# Nanobody mutations at the surface of a Chitinophagaceae arsenate reductase

The target is arsenate reductase from Chitinophagaceae.

Target sequence: MITLLHINTCSKSRCALDFVQTSHQEFEIRDYIADPLNKAELQDLLEKLKAKPLDIIRKGALLFKEQYEGKVLSDAEWIEVLVEHPALLERPILIDGEVALVGRPPERIAAYLQTKG

Starting nanobody, numbered sequentially along the chain: QVQLVESGGGLVQAGGSLRLSCAVSGRISSTYAMGWFRQAPGKEREFVATILWSSGRTLYADSVKGRFTISRDTAKNMVFLQMNSLKIEDTALYYCAVGRVYEDILYNDPDDYQYWGQGTQVTVSS

Modelled complex:
Amino acid sequence: MITLLHINTCSKSRCALDFVQTSHQEFEIRDYIADPLNKAELQDLLEKLKAKPLDIIRKGALLFKEQYEGKVLSDAEWIEVLVEHPALLERPILIDGEVALVGRPPERIAAYLQTKG
Amino acid sequence: QVQLVESGGGLVQAGGSLRLSCAVSGRISSTYAMGWFRQAPGKEREFVATILWSSGRTLYADSVKGRFTISRDTAKNMVFLQMNSLKIEDTALYYCAVGRVYEDILYNDPDDYQYWGQGTQVTVSS
């Protein structure tokens, strides 16, 4: 089962959705703004991504630049930032079982879907 | 549903000033940000500045801080970019854009802007 972490206002997220839809694979959409990821879900996602929390935080956002840029926080503390501010999460993200990837560029998602069969 | 028309571009000497305007037609939500992006030939679209419609909070690209000022007129549904101390590197096609923000968080990412104008050319000569 493919889950796409998605927000329709993001152009790259819409592009990723088109790729998933045309793959004809079973999937679901998670609107991570309306239905935010909790701490356990973020920890699981980071494990699948093989990433640190800072790798999936949108550093170009004003909130990040004003309050967090240059700060040294633990991974647990960065995860709490993402729990408190779901809009700081990078998007889109594809999750498929034990695999996850950030769809930037969204062609990474298309490539994944081709190899999945 | 939202249409954007830029104006005010032109040819200006380095060190000079120019003021861009963007008229926004259609429904404007308090959750919108209005921004300026630019694109020079052969380059990707680059963030310039954005302003939150409700509060007037702003975000600037580092390359324009102190030289450019974004502002809005909520009564006239307009957004402006005052460009001072222009450099040759500022030469580009300048786009007005509107996008929805969440949690009043402003973004420098063009992917967050759903509506775009046609652009107005700014050319800075030596």
């Amino acid at each position: 089962m493919i889950t796409l972490l998605h927000i329709n206002t993001c152009s790259k997220s819409r592009c990723a959705l088109d790729f998933v839809q045309t793959s004809h694979q079973e999937f679901e959409i998670r609107d991570y703004i309306a239905d935010p990821l909790n701490k356990a879900e973020l920890q699981d996602l980071l494990e699948k991504l093989k990433a640190k929390p800072l790798d999936i935080i949108r550093k170009g956002a004003l909130l990040f630049k004003e309050q967090y840029e240059g700060k040294v926080l633990s991974d647990a503390e960065w995860i709490e930032v993402l729990v408190e501010h779901p809009a700081l999460l990078e998007r889109p993200i594809l999750i498929d079982g034990e695999v996850a990837l950030v769809g930037r560029p969204p062609e990474r998602i298309a490539a994944y879907l081709q190899t999945k069969g | 549903q939202v249409q954007l028309v830029e104006s005010g571009g032109g040819l200006v000497q380095a060190g000079g000033s120019l003021r861009l305007s963007c008229a926004v037609s259609g429904r404007i939500s308090s959750t919108y940000a209005m921004g300026w992006f630019r694109q020079a030939p052969g380059k990707e679209r680059e963030f310039v500045a954005t302003i939150l419609w409700s509060s007037g909070r702003t975000l600037y690209a580092d390359s324009v801080k102190g030289r450019f000022t974004i502002s809005r007129d909520t009564a006239k549904n307009m957004v402006f970019l005052q460009m001072n101390s222009l450099k040759i590197e500022d030469t580009a096609l300048y786009y007005c854009a509107v996008g929805r923000v969440y949690e009043d968080i402003l973004y420098n990412d063009p992917d967050d802007y759903q509506y775009w104008g046609q652009g107005t050319q700014v050319t800075v000569s030596s």

Every structure and effect on binding described here is a computational prediction, not a measurement.

## 1. L106F/D111S

In the binder's CDR3, L106 rests against target L62 and shares a backbone hydrogen bond with it. Binder D111 hydrogen-bonds to target S11 and forms salt bridges with K12 and R104. Replacing the pair is computed to be strongly unfavorable.

F106 keeps the leucine's contacts, and S111 keeps the backbone bond to S11, but serine offers R104 only a hydrogen bond. Binder E103 also loses its bonds to target H85 and A87. Removing charge beside basic residues is a likely cost, though the phenylalanine may contribute.

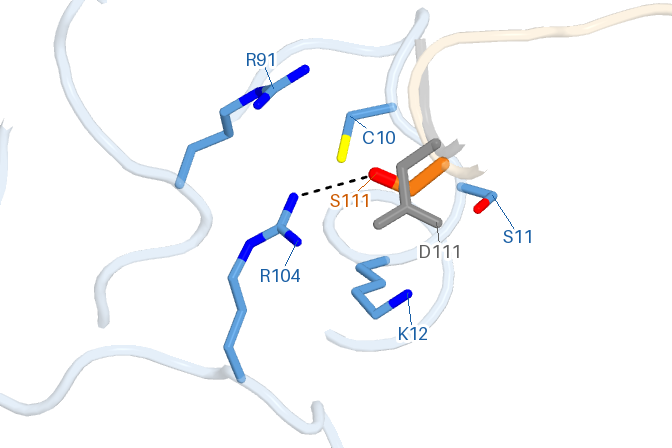
D111S near target S11, K12 and R104, with the old side chain gray, the new one orange and target residues blue. In every panel, a dashed line is a polar contact in that particular model; some don't hold up in repeat predictions, and the text doesn't count them.

## 2. L59I/Y107H/D109S/D111N

Back on the starting design, CDR2 residue L59 lies against target L62 and K65, and Y107 against target R58 and A61. Binder D109 pairs with target R58, R91 and R104, next to D111's salt bridges. The variant is computed to be highly unfavorable.

No reliable pose emerges, so new contacts cannot be read. Neutralizing two aspartates that face a basic patch is a plausible cause.

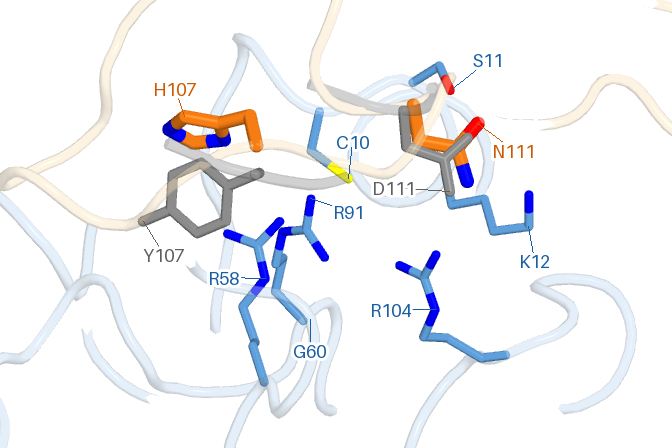
D111N and Y107H laid onto the earlier pose, near target S11, K12, R58 and R104.

## 3. Y102W/I105V/Y107A/D109Q

Binder Y102 touches target I7 and I33 and hydrogen-bonds to T9, while I105 leans on target L63. Y107 and D109 both engage target R58. Together these mutations are computed to be very unfavorable.

The binder's placement becomes uncertain. Alanine removes a ring, glutamine removes a charge and tryptophan needs more room, so any of several changes could be responsible.

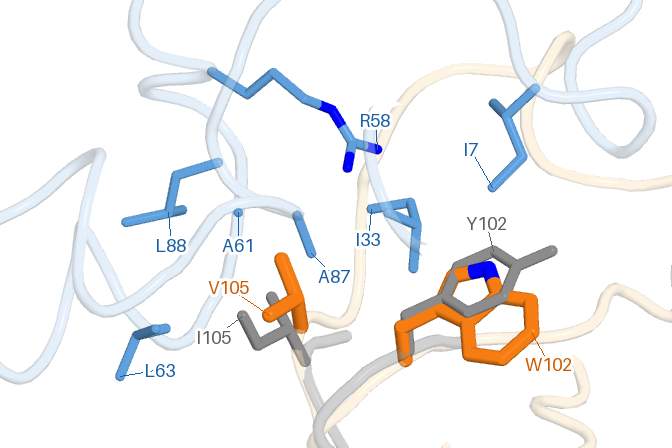
Y102W and I105V beside target I7, I33, L63 and A87.

## 4. L59A/E103D/D111R/D112E

Binder E103 hydrogen-bonds to target H85 and the A87 backbone, and D112 pairs with target R58 and R91. They change along with L59, on target L62, and D111, between K12 and R104. The computed effect is strongly unfavorable.

The complex cannot be modelled with confidence. An arginine at 111 would face positive charges, making repulsion the most obvious suspect.

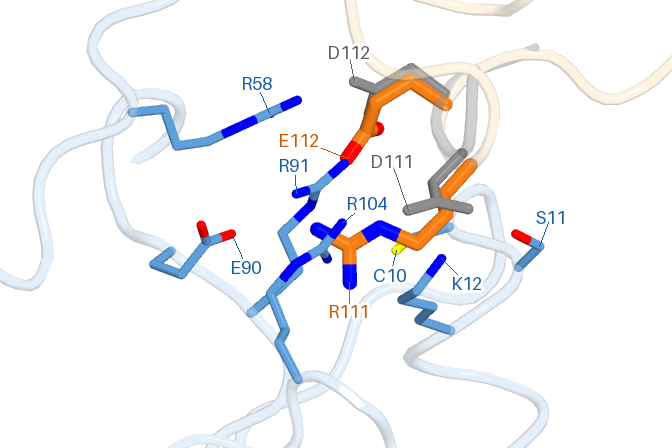
D111R and D112E superimposed on the earlier pose, with target K12, R58, R91 and R104.

## 5. Y102H/E103R/I105L/N108R

These CDR3 positions meet different parts of the target: Y102 at T9 and I33, E103 at H85, I105 at L63 and N108 at G60. This combination is computed to be markedly unfavorable.

There is no trustworthy pose to inspect. The added arginines make the loop much less acidic, which probably suits this basic surface poorly.

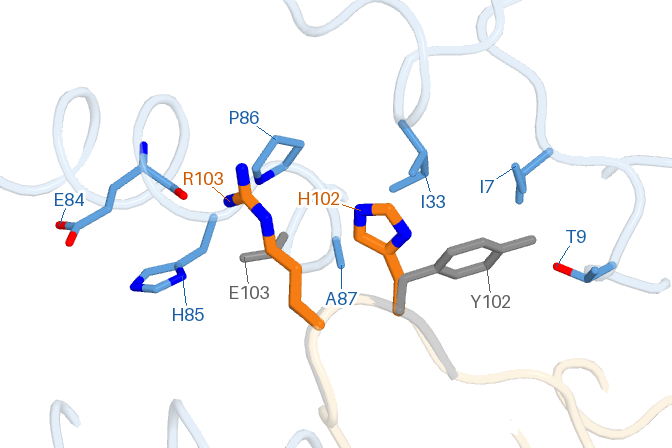
Y102H and E103R placed on the earlier pose, near target T9, I33, H85 and A87.

## 6. D112E/Q114E

Binder D112 bridges target R58 and R91, while Q114 sits against target T9 and hydrogen-bonds to its backbone. Glutamate at both positions is computed to be very unfavorable.

The pose is unresolved despite the extra negative charge. E112 may be too long for the arginine pair, and E114 lacks the amide that can donate a hydrogen bond.

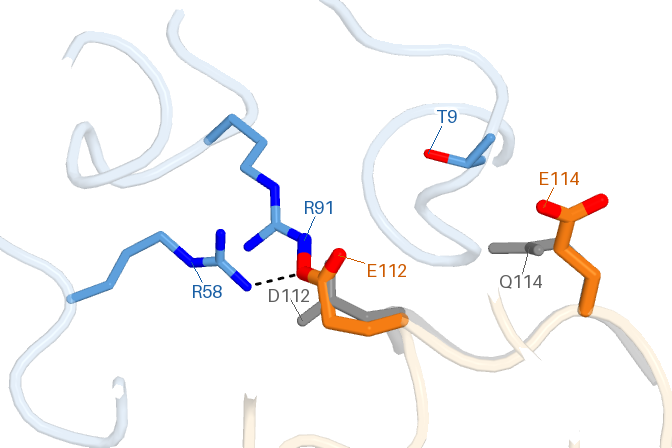
D112E and Q114E with target T9, R58 and R91.

## 7. I105L/Y107E

Binder I105 contacts target L63. Y107 lies against target R58 and A61, hydrogen-bonding to R58 and the A87 backbone. The variant is computed to be unfavorable, though less severely than those before it.

L105 touches both L63 and A87, and E107 forms a salt bridge with R58. However, binder D109 loses its own bridge to R58, and E103 loses its hydrogen bonds. The new acid seems to displace an existing partner while giving up the ring's packing.

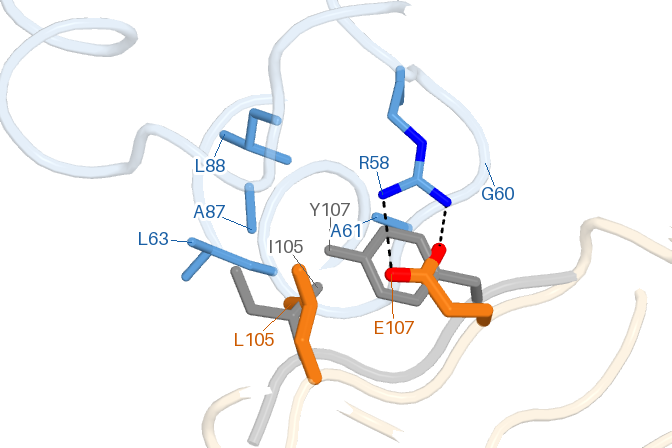
Y107E and I105L among target R58, A61, L63 and A87.

## 8. T58F/Y102V/E103L/D111Y

The binder's T58, in CDR2, only grazes target L62. Y102, E103 and D111 make polar contacts with target T9, H85 and the S11/K12 segment, respectively. Making these positions more hydrophobic is computed to be highly unfavorable.

No dependable arrangement is found. Valine and leucine cannot supply side-chain hydrogen bonds, and tyrosine cannot replace a salt bridge, which may explain the loss.

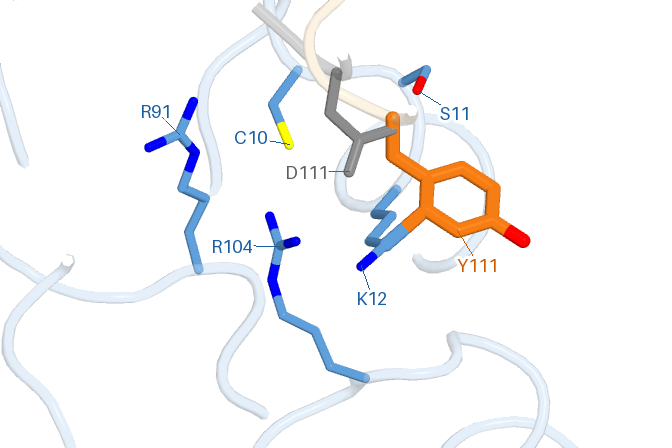
D111Y beside target S11, K12, R91 and R104.

## 9. D111E/D112E

These neighboring binder aspartates pair with target K12 and R104, and with R58 and R91, respectively. Lengthening each by a methylene is computed to be strongly unfavorable.

The binder no longer settles into a clear pose. Because charge is unchanged, the result suggests that reach or local loop shape matters at one or both positions.

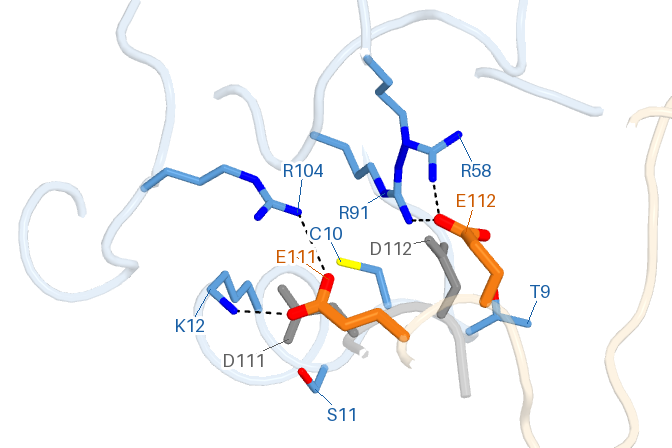
D111E and D112E facing target K12, R58, R91 and R104.

## 10. T58W/D111M

Binder T58 sits at the fringe of the interface near target L62, whereas D111 is tied to target S11, K12 and R104. A large unfavorable effect is computed.

The predicted placement is unreliable. Methionine would leave those basic groups without their partner, although the tryptophan's bulk could also interfere.

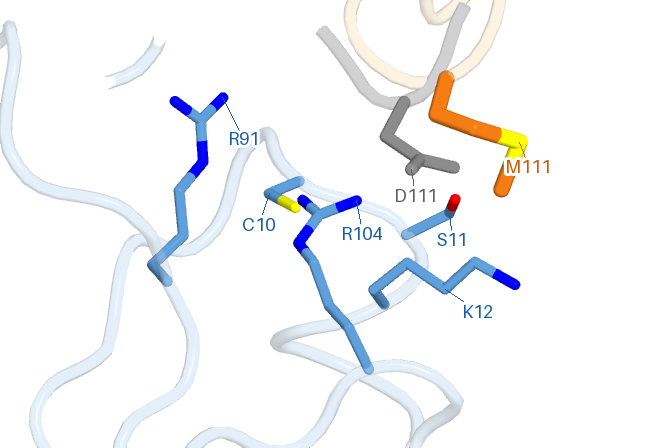
D111M near target S11, K12 and R104.

## 11. Y102G/L106I

Binder Y102 spans target I7, T9 and I33, and L106 meets target L62 through both side chain and backbone. This pair is computed to be very unfavorable.

Again the pose is in doubt. Glycine removes the ring and loosens the loop, while isoleucine's branch close to the main chain might disturb the bond to L62.

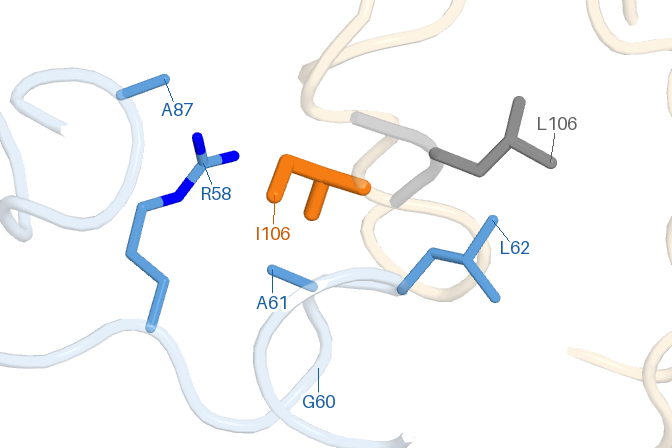
L106I with target G60, A61 and L62.

## 12. N108D/D112T

Binder N108 rests on target G60, and D112 pairs with target R58 and R91. The exchange is computed to be strongly unfavorable.

It yields no convincing complex. Net charge is preserved, so an acid at 108 apparently cannot stand in for one at 112, or is itself poorly tolerated.

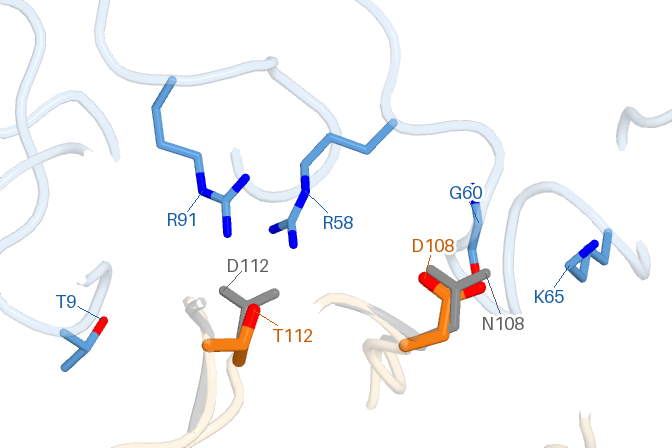
D112T and N108D overlaid on the earlier pose, near target R58, G60 and R91.

## 13. T31N/R57V

Binder T31, in CDR1, has no persistent target contact, while R57, in CDR2, forms a salt bridge with target E66. The variant is computed to be favorable and becomes the best design so far.

N31 makes no stable contact either, and V57 merely brushes target L62. The contacts do not explain the gain, but the bridge to E66 appears dispensable here.

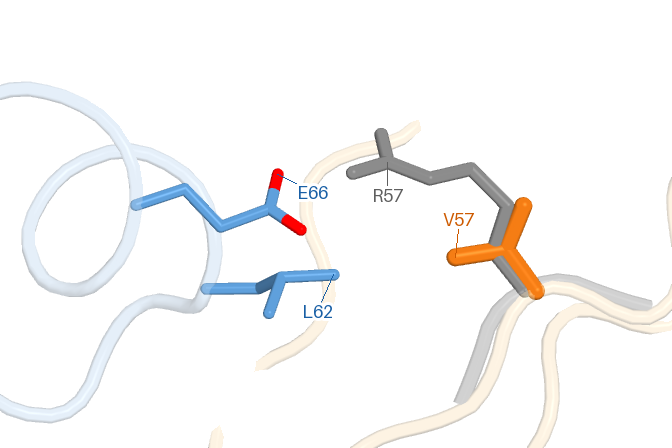
R57V beside target L62 and E66.

## 14. I105D/N108T

In the design now carrying T31N/R57V, binder I105 lies on target L63 and N108 on target G60. The computed effect of these mutations is favorable, and both are carried forward.

D105 still touches L63 and adds hydrogen bonds to the backbone of L62 and L63. T108 is barely in contact with G60. Binder Y102 shifts its packing from target I7 and T9 to A87, and E103 loses its bond to A87. Target L62 and L63 begin a helix, where backbone NH groups are often free, so the aspartate plausibly caps it.

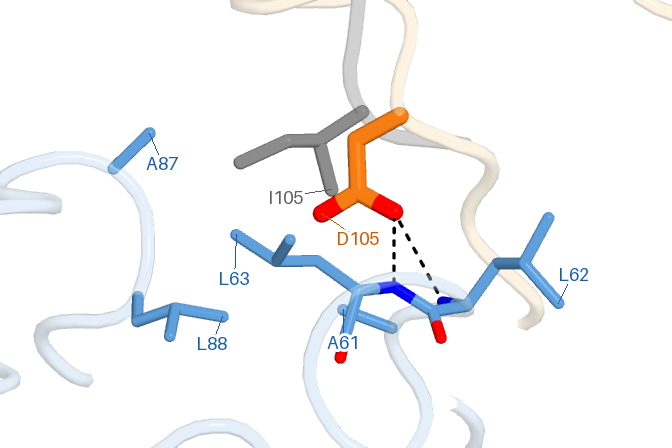
I105D among target A61, L62, L63 and A87.

## 15. V57R/D105I

In the best design so far, V57 skims target L62 and D105 bonds to the backbone of target L62 and L63. Restoring their starting identities is computed to be strongly unfavorable.

R57 regains its bridge to E66, and I105 lies against A61 and L63 without the backbone bonds. Binder Y102 returns to target I7, losing A87 and its hydrogen bond to T9. Loss of the proposed cap is a likely cause, though this variant does not isolate it.

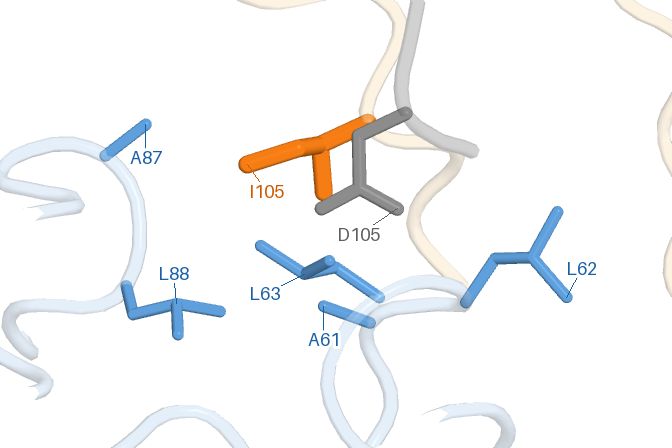
D105I next to target A61, L62 and L63.

## 16. Y102R/D111Q

With V57 and D105 retained, binder Y102 hydrogen-bonds to target T9 and touches I33 and A87, while D111 still engages target S11, K12 and R104. This variant is computed to be highly unfavorable.

Its pose is too uncertain to interpret. Losing an aromatic ring and making the loop more positive could both contribute.

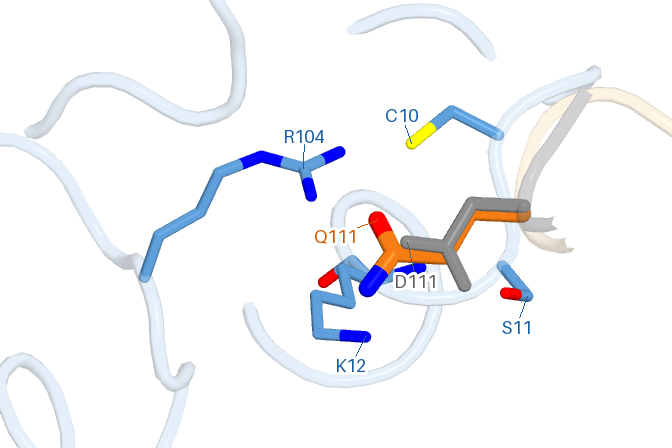
D111Q mapped onto the earlier pose, with target S11, K12 and R104.

## 17. V57R/R100K/V101T/T108N

Binder V57 and T108 make only glancing contact with target L62 and G60, respectively. In CDR3, R100 rests against target T9 and V101 has no lasting contact. The set is computed to be favorable and is kept.

R57 again pairs with E66 and N108 settles back on G60. K100 keeps the contact with T9, and T101 has no steady partner. The restored contacts may help, but no single mutation can be credited. Arginine at 57 is evidently compatible with D105, which points to position 105 as the problem in variant 15.

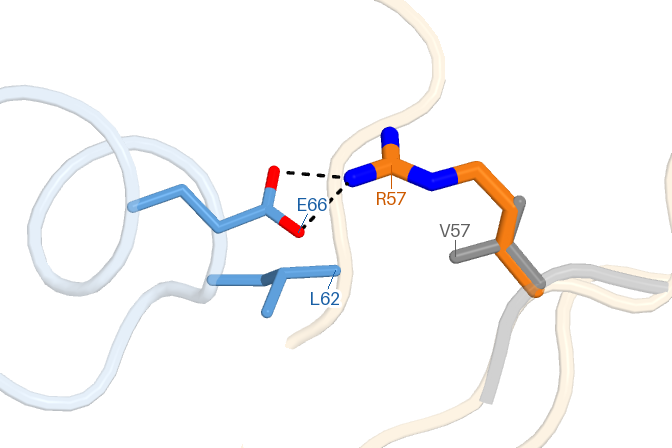
V57R with target L62 and E66.

## The resulting design and what the target favors

Variant 17 is the best overall. It differs from the start by T31N/R100K/V101T/I105D, has a confidently modelled interface and is computed to be far more favorable.

Final sequence: QVQLVESGGGLVQAGGSLRLSCAVSGRISSNYAMGWFRQAPGKEREFVATILWSSGRTLYADSVKGRFTISRDTAKNMVFLQMNSLKIEDTALYYCAVGKTYEDDLYNDPDDYQYWGQGTQVTVSS

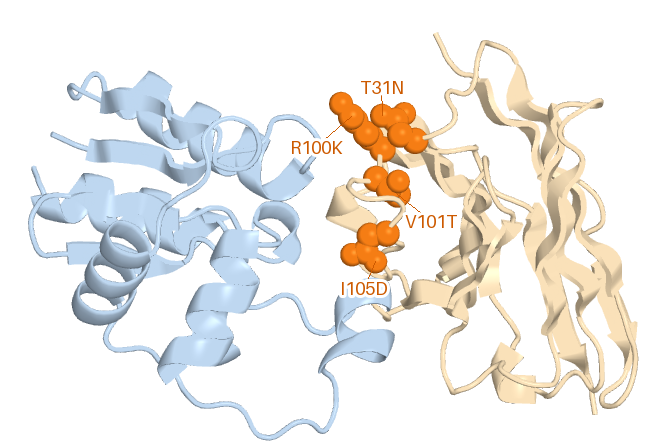
The final complex, with the target pale blue, the binder pale orange and side chains that differ from the start as orange spheres.

The predictions favor an acidic CDR3 with precisely placed carboxylates. Binder D109 pairs with target R91 and R104, D111 with K12 and R104, and D112 with R58 and R91. Aspartate is also preferred at binder 105, where it can reach the backbone of target L62 and L63 in a spot that might seem to call for a hydrophobe.

Around these acids, the models favor keeping binder Y102 against target T9, I33 and A87, Y107 against R58 and A61, and L59 and L106 on L62. Binder E103 and Q114 supply hydrogen bonds to target H85 and T9. Binder positions 57 and 108 look more tolerant, since each has different residues among the favorable variants.

Mutations always came in groups, so individual preferences remain inferences. Even so, the predictions argue against replacing the tyrosines, making CDR3 more positive, or neutralizing or lengthening its aspartates, even to glutamate.